# Changes to a minibinder against the exodeoxyribonuclease 7 small subunit

The target is the bacterial exodeoxyribonuclease 7 small subunit.

Target sequence: MATEKFESVLKKLEDAVRKLESGELSLEESLKVFEEGVRSANFCVKKLDEAERKVELLLKQKDGAFMKREFSLDDEK

Starting binder sequence: SIAARVIAVMANAVKGIAEHIREDRRTGEFDDRRTRRVSREIRDDAIRQARELRREAVRAGDDELVRDIDEMIRTKRRL

A model of the two together, with the target as the first chain:
Amino acid sequence: MATEKFESVLKKLEDAVRKLESGELSLEESLKVFEEGVRSANFCVKKLDEAERKVELLLKQKDGAFMKREFSLDDEK
Amino acid sequence: SIAARVIAVMANAVKGIAEHIREDRRTGEFDDRRTRRVSREIRDDAIRQARELRREAVRAGDDELVRDIDEMIRTKRRL
Repeated sequence: MATEKFESVLKKLEDAVRKLESGELSLEESLKVFEEGVRSANFCVKKLDEAERKVELLLKQKDGAFMKREFSLDDEK
Repeated sequence: SIAARVIAVMANAVKGIAEHIREDRRTGEFDDRRTRRVSREIRDDAIRQARELRREAVRAGDDELVRDIDEMIRTKRRL
């Protein structure tokens, strides 16, 4: 139920992008399409965040461990 | 027009998020934390650009456009 919707919602997000880029919408119509696009993006991000929490639990939380070092992964590019 | 530039800012933000989500799917879902961070950065930048365009709308005396931009920013904060 939940997992099959990720791909469907991602396609809705991409469809919203096409509609906005078309230049054919009024500002009022564009706001509605944009709102739908943001909702779709938030859903996808939430699903990714849920997957991240599962990994965090499996890796074992440690009291006092500084997993909050803010990720040097962004630095290691 | 200012209104057209506002729409372009929003379209580019949504497109950028979609592209990062699709790229993570292709390479592997384990790096989804990066996608969440990138999505937040894109949203913050879009709000910053909308504020700049709001200032231009105020200077132009376009009160209707100012209201539309404010409504857009307010809706994003709720989500």

All structures and binding outcomes here are computed predictions, with no measurements behind them.

## Step 1: Arg33Glu

If Arg33Glu is introduced into the binder, binding is predicted to stay about the same. This reverses a charge in the binder's second helix, but neither version can be placed on the target with confidence, so there are no reliable contacts to compare. The starting design remains the best design so far.

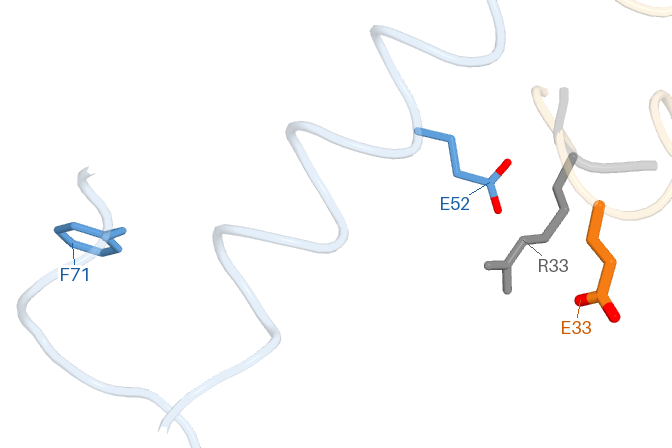
Arg33Glu with target Glu52 and Phe71, showing the old side chain in gray, the new one in orange and target residues in blue. Dashes in these pictures mark polar contacts in a single prediction; the text follows the consensus of the predictions, so the two can differ.

## Step 2: Arg36Thr

With Arg36Thr, predicted binding holds steady. A long, positive side chain in the second helix gives way to a short, neutral one, and the binder still has no clear docking position. Without one, the result says little about what this residue could contribute. Arg36 stays.

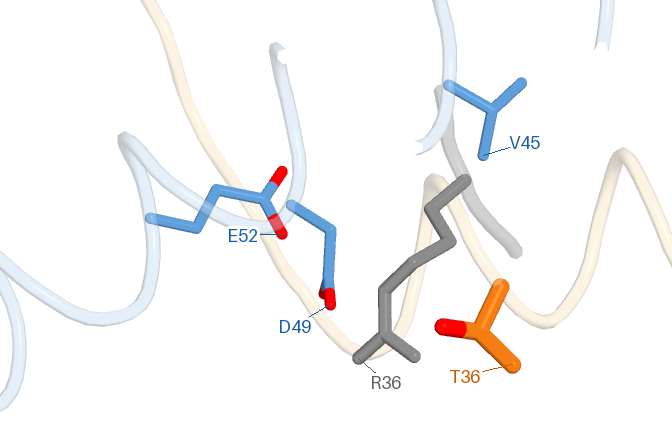
Arg36Thr with target Val45, Asp49 and Glu52.

## Step 3: Val14Leu

The Val14Leu variant is expected to bind more strongly than the best design so far. The binder now takes up a defined position, with Leu14 in its first helix resting against target Leu13, Phe34, Gly37 and Val38.

That is a hydrophobic patch, and glycine's lack of a side chain leaves room within it. Leucine reaches farther than valine and is also more comfortable in a helix, so it plausibly fills the space while steadying the helix that carries it. Val14Leu is carried forward.

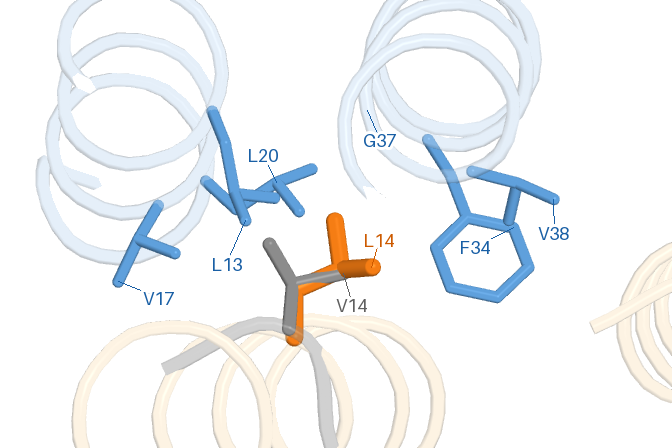
Val14Leu with target Leu13, Val17, Leu20, Phe34, Gly37 and Val38.

## Step 4: Asp32Ser

Now, when it comes to Asp32Ser, predicted binding gets much better. Binder Asp32, at the start of the second helix, lies against target Asp49 and close to target Glu52, crowding three negative charges together.

Ser32 keeps the packing against Asp49 and an existing backbone hydrogen bond to Glu52, and it adds hydrogen bonds to both acids. The large gain probably has two sources: the repulsion is gone, and a small hydroxyl group offers the carboxylates a donor. Asp32Ser joins Val14Leu in the best design so far.

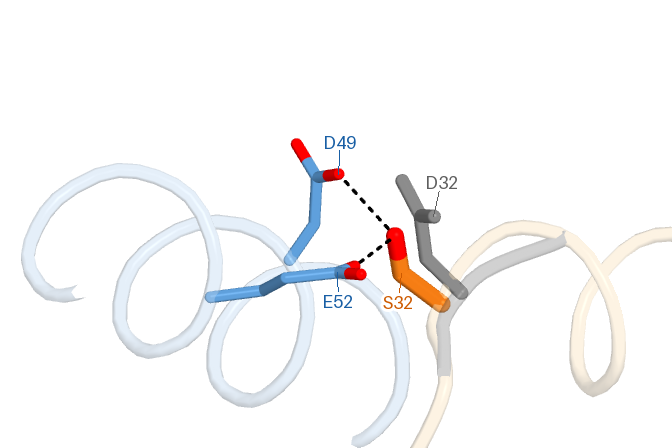
Asp32Ser with target Asp49 and Glu52.

## Step 5: Asp68Leu

In this model, Asp68Leu appears to leave the binder no better or worse at binding. Asp68, in the third helix, touches target Leu27 and Leu31, whereas Leu68 touches only Leu27. Elsewhere, binder Glu71 comes to rest on target Leu31, and binder Glu64 ends up near the similarly charged target Glu28.

Leucine looks like a natural partner for two target leucines, but the small gains and losses may simply cancel. Asp68 stays.

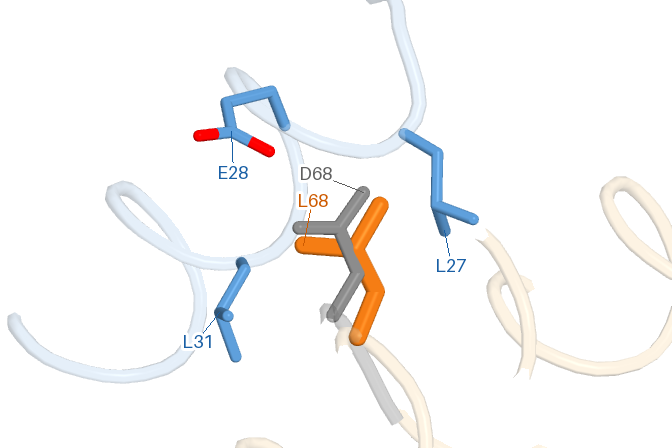
Asp68Leu with target Leu27, Glu28 and Leu31.

## Step 6: Lys76Ala

Introduce Lys76Ala and what you get is an improvement in predicted binding. This third-helix position lies against target Phe34 both before and after, so the contacts alone don't explain the gain.

One possibility is that alanine, which favors helices, keeps the contact without bringing a long, charged side chain to the edge of a hydrophobic patch. The best design so far now carries Val14Leu, Asp32Ser and Lys76Ala.

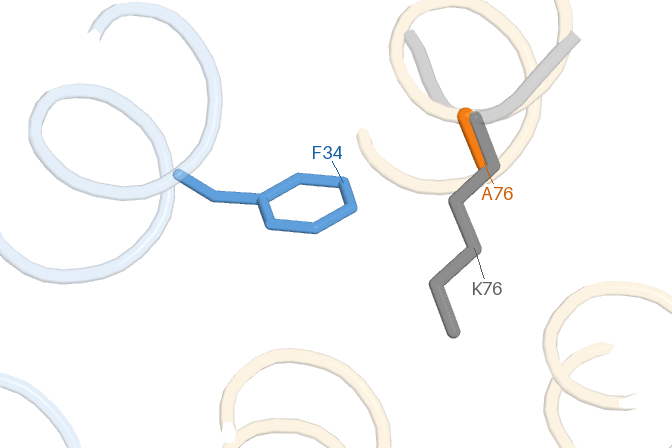
Lys76Ala with target Phe34.

## Step 7: Arg25Leu

If Arg25Leu goes into the binder, modelled binding stays about where it is. Arg25, in the first helix, leans on target Phe6 and forms a salt bridge with target Glu7. Leucine keeps the Phe6 contact but gives up the salt bridge, while binder Arg22 gains packing against target Glu14.

The lost ion pair may be worth little, as is common where water competes for charged groups. The change is not kept.

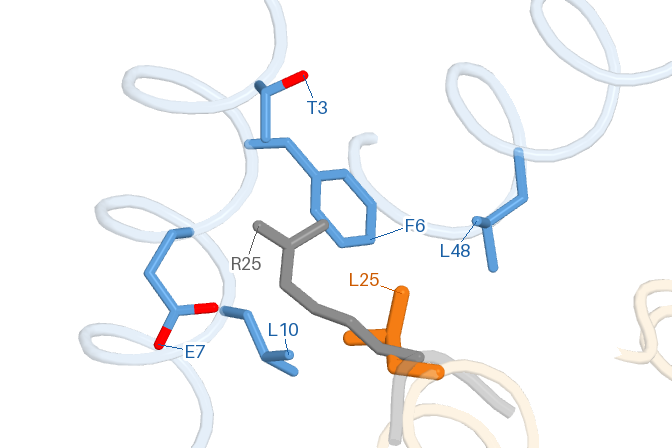
Arg25Leu with target Thr3, Phe6, Glu7, Leu10 and Leu48.

## Step 8: Ala76Leu

With Ala76Leu, computed binding is essentially unchanged. Leucine meets target Phe34 just as alanine does, but binder Met72 loses its own contact with that ring, so the extra bulk may only trade one contact for another.

Since both nonpolar residues do about equally well, the earlier gain more likely reflects removing lysine than a need for a tiny side chain. Ala76 stays.

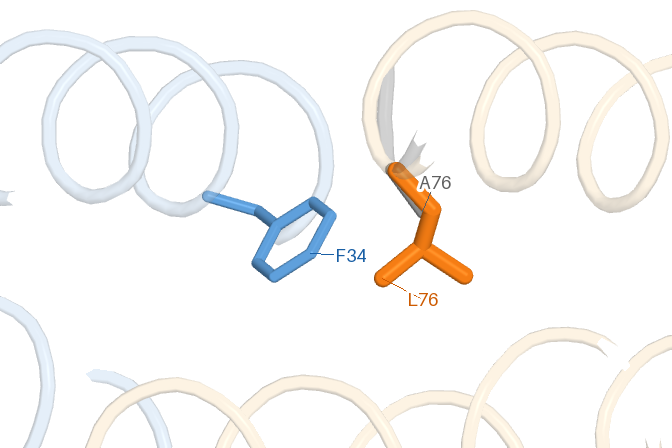
Ala76Leu with target Phe34.

## Step 9: Ala11Pro

The Ala11Pro variant is predicted to bind more weakly than the best design so far. Ala11 sits within the first helix, against target Leu20. Proline keeps that contact and adds target Glu21, and binder Met10 also reaches Leu20. However, binder Val6 loses target Leu27, and binder Ile7 loses Leu20.

Proline lacks the backbone amide hydrogen needed for regular helical hydrogen bonding. It probably distorts this helix and shifts the preceding turn, at a cost the new contacts don't repay. Ala11 stays.

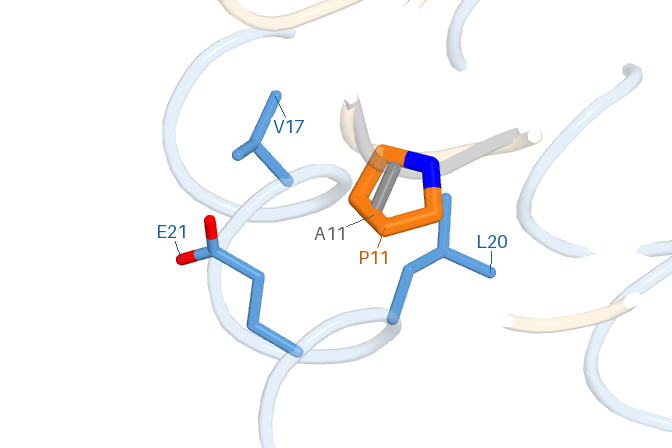
Ala11Pro with target Val17, Leu20 and Glu21.

## Step 10: Arg25Tyr

As for Arg25Tyr, predicted binding stays where it was. Tyrosine retains the contact with target Phe6 and adds target Thr3, but the salt bridge to Glu7 goes, and binder Ile21 no longer meets target Leu48. An aromatic ring beside Phe6 thus seems to offer no net advantage, and the change is set aside.

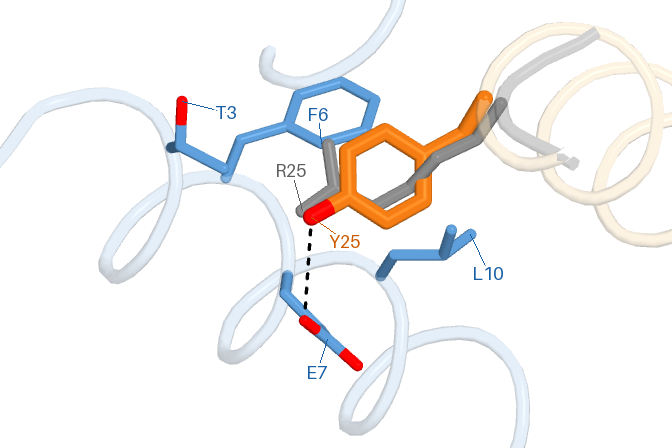
Arg25Tyr with target Thr3, Phe6, Glu7 and Leu10.

## Step 11: Arg25Asn

In the model, Arg25Asn leaves binding neither stronger nor weaker. Even this short, polar side chain touches target Phe6. Again the salt bridge to target Glu7 disappears, as does the contact between binder Ile21 and target Leu48, which suggests that neither is essential. Arg25 remains.

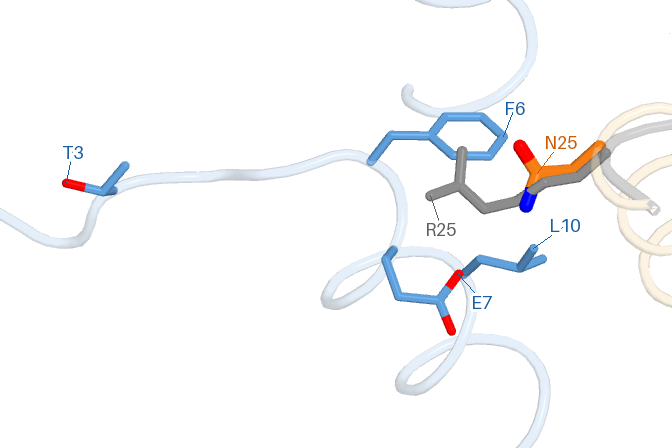
Arg25Asn with target Thr3, Phe6, Glu7 and Leu10.

## Step 12: Glu71Arg

Introduce Glu71Arg and you get no real shift in predicted binding. Glu71, in the third helix, only grazes target Leu31. Arginine settles against that leucine and forms salt bridges with target Glu28 and Glu35.

A positive charge suits this acidic stretch, but binder Arg78 loses its own salt bridge to Glu35. The new arginine may partly be taking over a job already done. Glu71 stays.

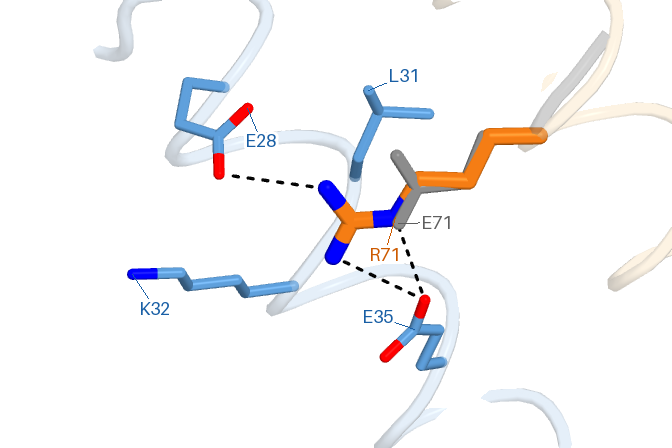
Glu71Arg with target Glu28, Leu31, Lys32 and Glu35.

## Step 13: Phe30Leu

If Phe30Leu is introduced, binding is expected to remain much the same. Phe30, in the loop between the binder's first two helices, lies on target Leu48. Leucine instead contacts target Ala51, Glu52 and Val55, a little farther along the chain. The two hydrophobic side chains apparently find comparable resting places, and Phe30 is retained.

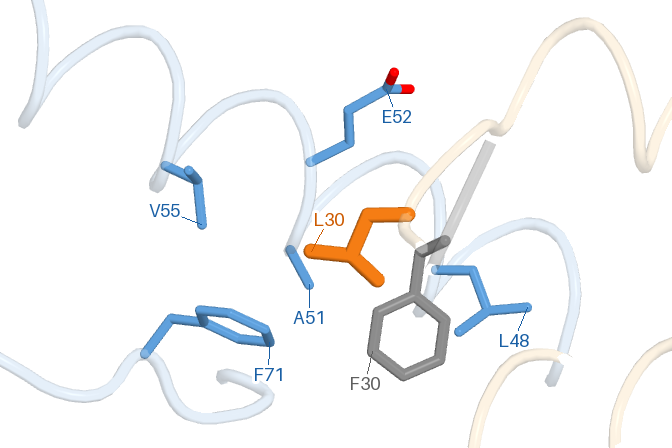
Phe30Leu with target Leu48, Ala51, Glu52, Val55 and Phe71.

## Step 14: Val6Ile

With Val6Ile, modelled binding holds level. Both side chains sit against target Leu27 from the binder's first helix. Isoleucine adds a carbon but finds no new partner, so valine seems to be enough and is kept.

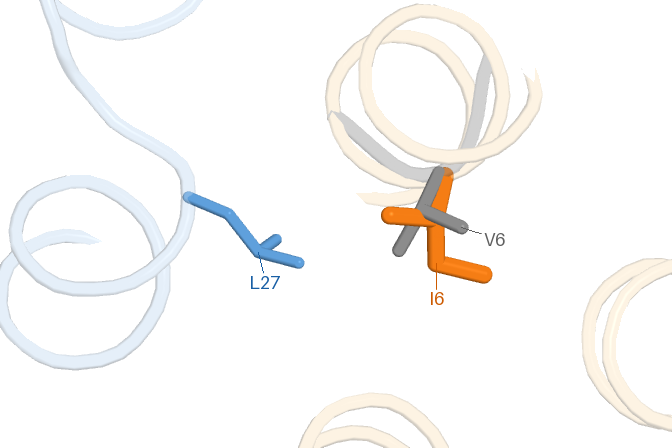
Val6Ile with target Leu27.

## Step 15: Arg25Lys

The Arg25Lys variant is predicted to bind on par with the best design so far. Like arginine, lysine has a hydrocarbon stem and a positive tip, and it preserves both the packing on target Phe6 and the salt bridge with target Glu7. That fits the tolerance this position shows for leucine, tyrosine and asparagine. Arg25 stays.

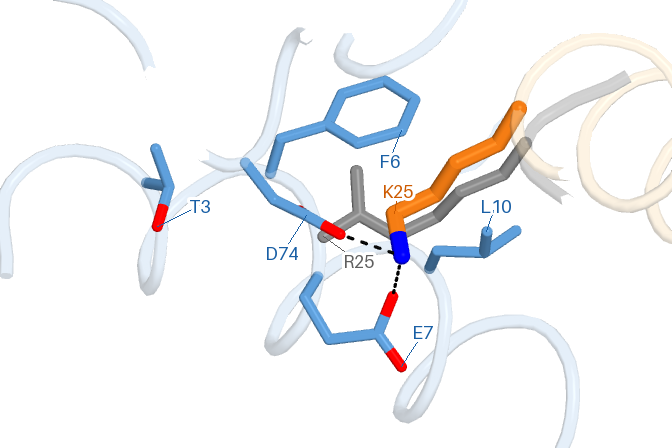
Arg25Lys with target Thr3, Phe6, Glu7, Leu10 and Asp74.

## Step 16: Asp31Lys

When it comes to Asp31Lys, computed binding hardly moves. Binder Asp31, in the loop before the second helix, sits near the like charge of target Glu52. Lysine removes that mismatch but only brushes Glu52 and forms no salt bridge.

Compare neighboring position 32, where removing an acid comes with new hydrogen bonds. The repulsion at 31 may be milder because a loop has more freedom to move. The change is not kept.

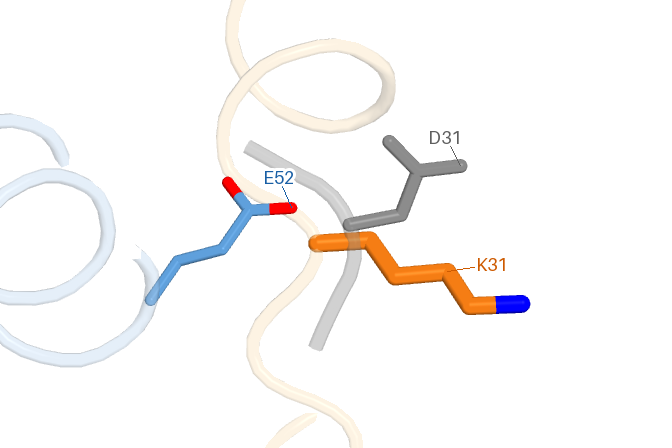
Asp31Lys with target Glu52.

## The design with Val14Leu, Asp32Ser and Lys76Ala

The best design overall carries these three changes. It is predicted to bind far better than the starting design, with a confidently modelled interface.

Final sequence: SIAARVIAVMANALKGIAEHIREDRRTGEFDSRRTRRVSREIRDDAIRQARELRREAVRAGDDELVRDIDEMIRTARRL

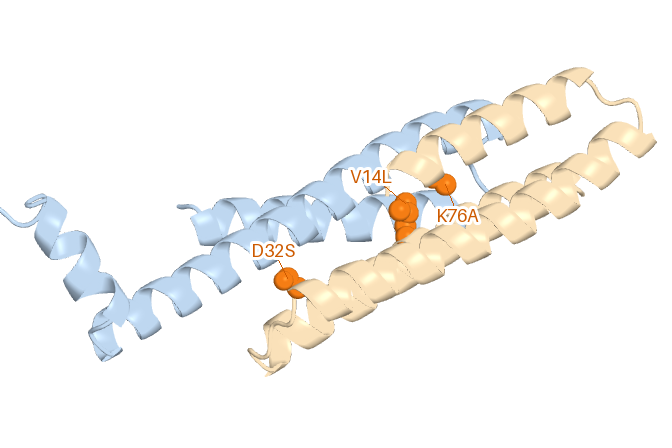
The whole final complex, with the target in pale blue, the binder in pale orange and the side chains that differ from the start as orange spheres.

## What this target wants from a binder

The predictions favor a hydrophobic face along an unbroken first helix. Binder Leu14 does better than valine against target Leu13, Phe34, Gly37 and Val38. Binder Ala3, Val6, Ile7, Met10 and Ala11 extend that face over the region around target Leu20, Leu27 and Leu31. From the binder's far end, Met72, Thr75, Ala76 and Leu79 close around target Phe34 and Val38, with alanine or leucine preferred to lysine at 76.

Opposite target Asp49 and Glu52, the predictions strongly favor serine, a small, neutral hydrogen-bond donor, over aspartate at binder position 32. Binder Lys15, Arg22, Arg36 and Arg78 also pair with target acids, although their individual worth is not tested in this complex. Position 25 accepts varied side chains, and the changes tried at 6, 30, 31, 68 and 71 bring no predicted gain, even when they add salt bridges.

What the predictions argue against is an acid at 32, a lysine at 76, the shorter valine at 14 and a proline at 11, inside the helix that carries so much of the interface.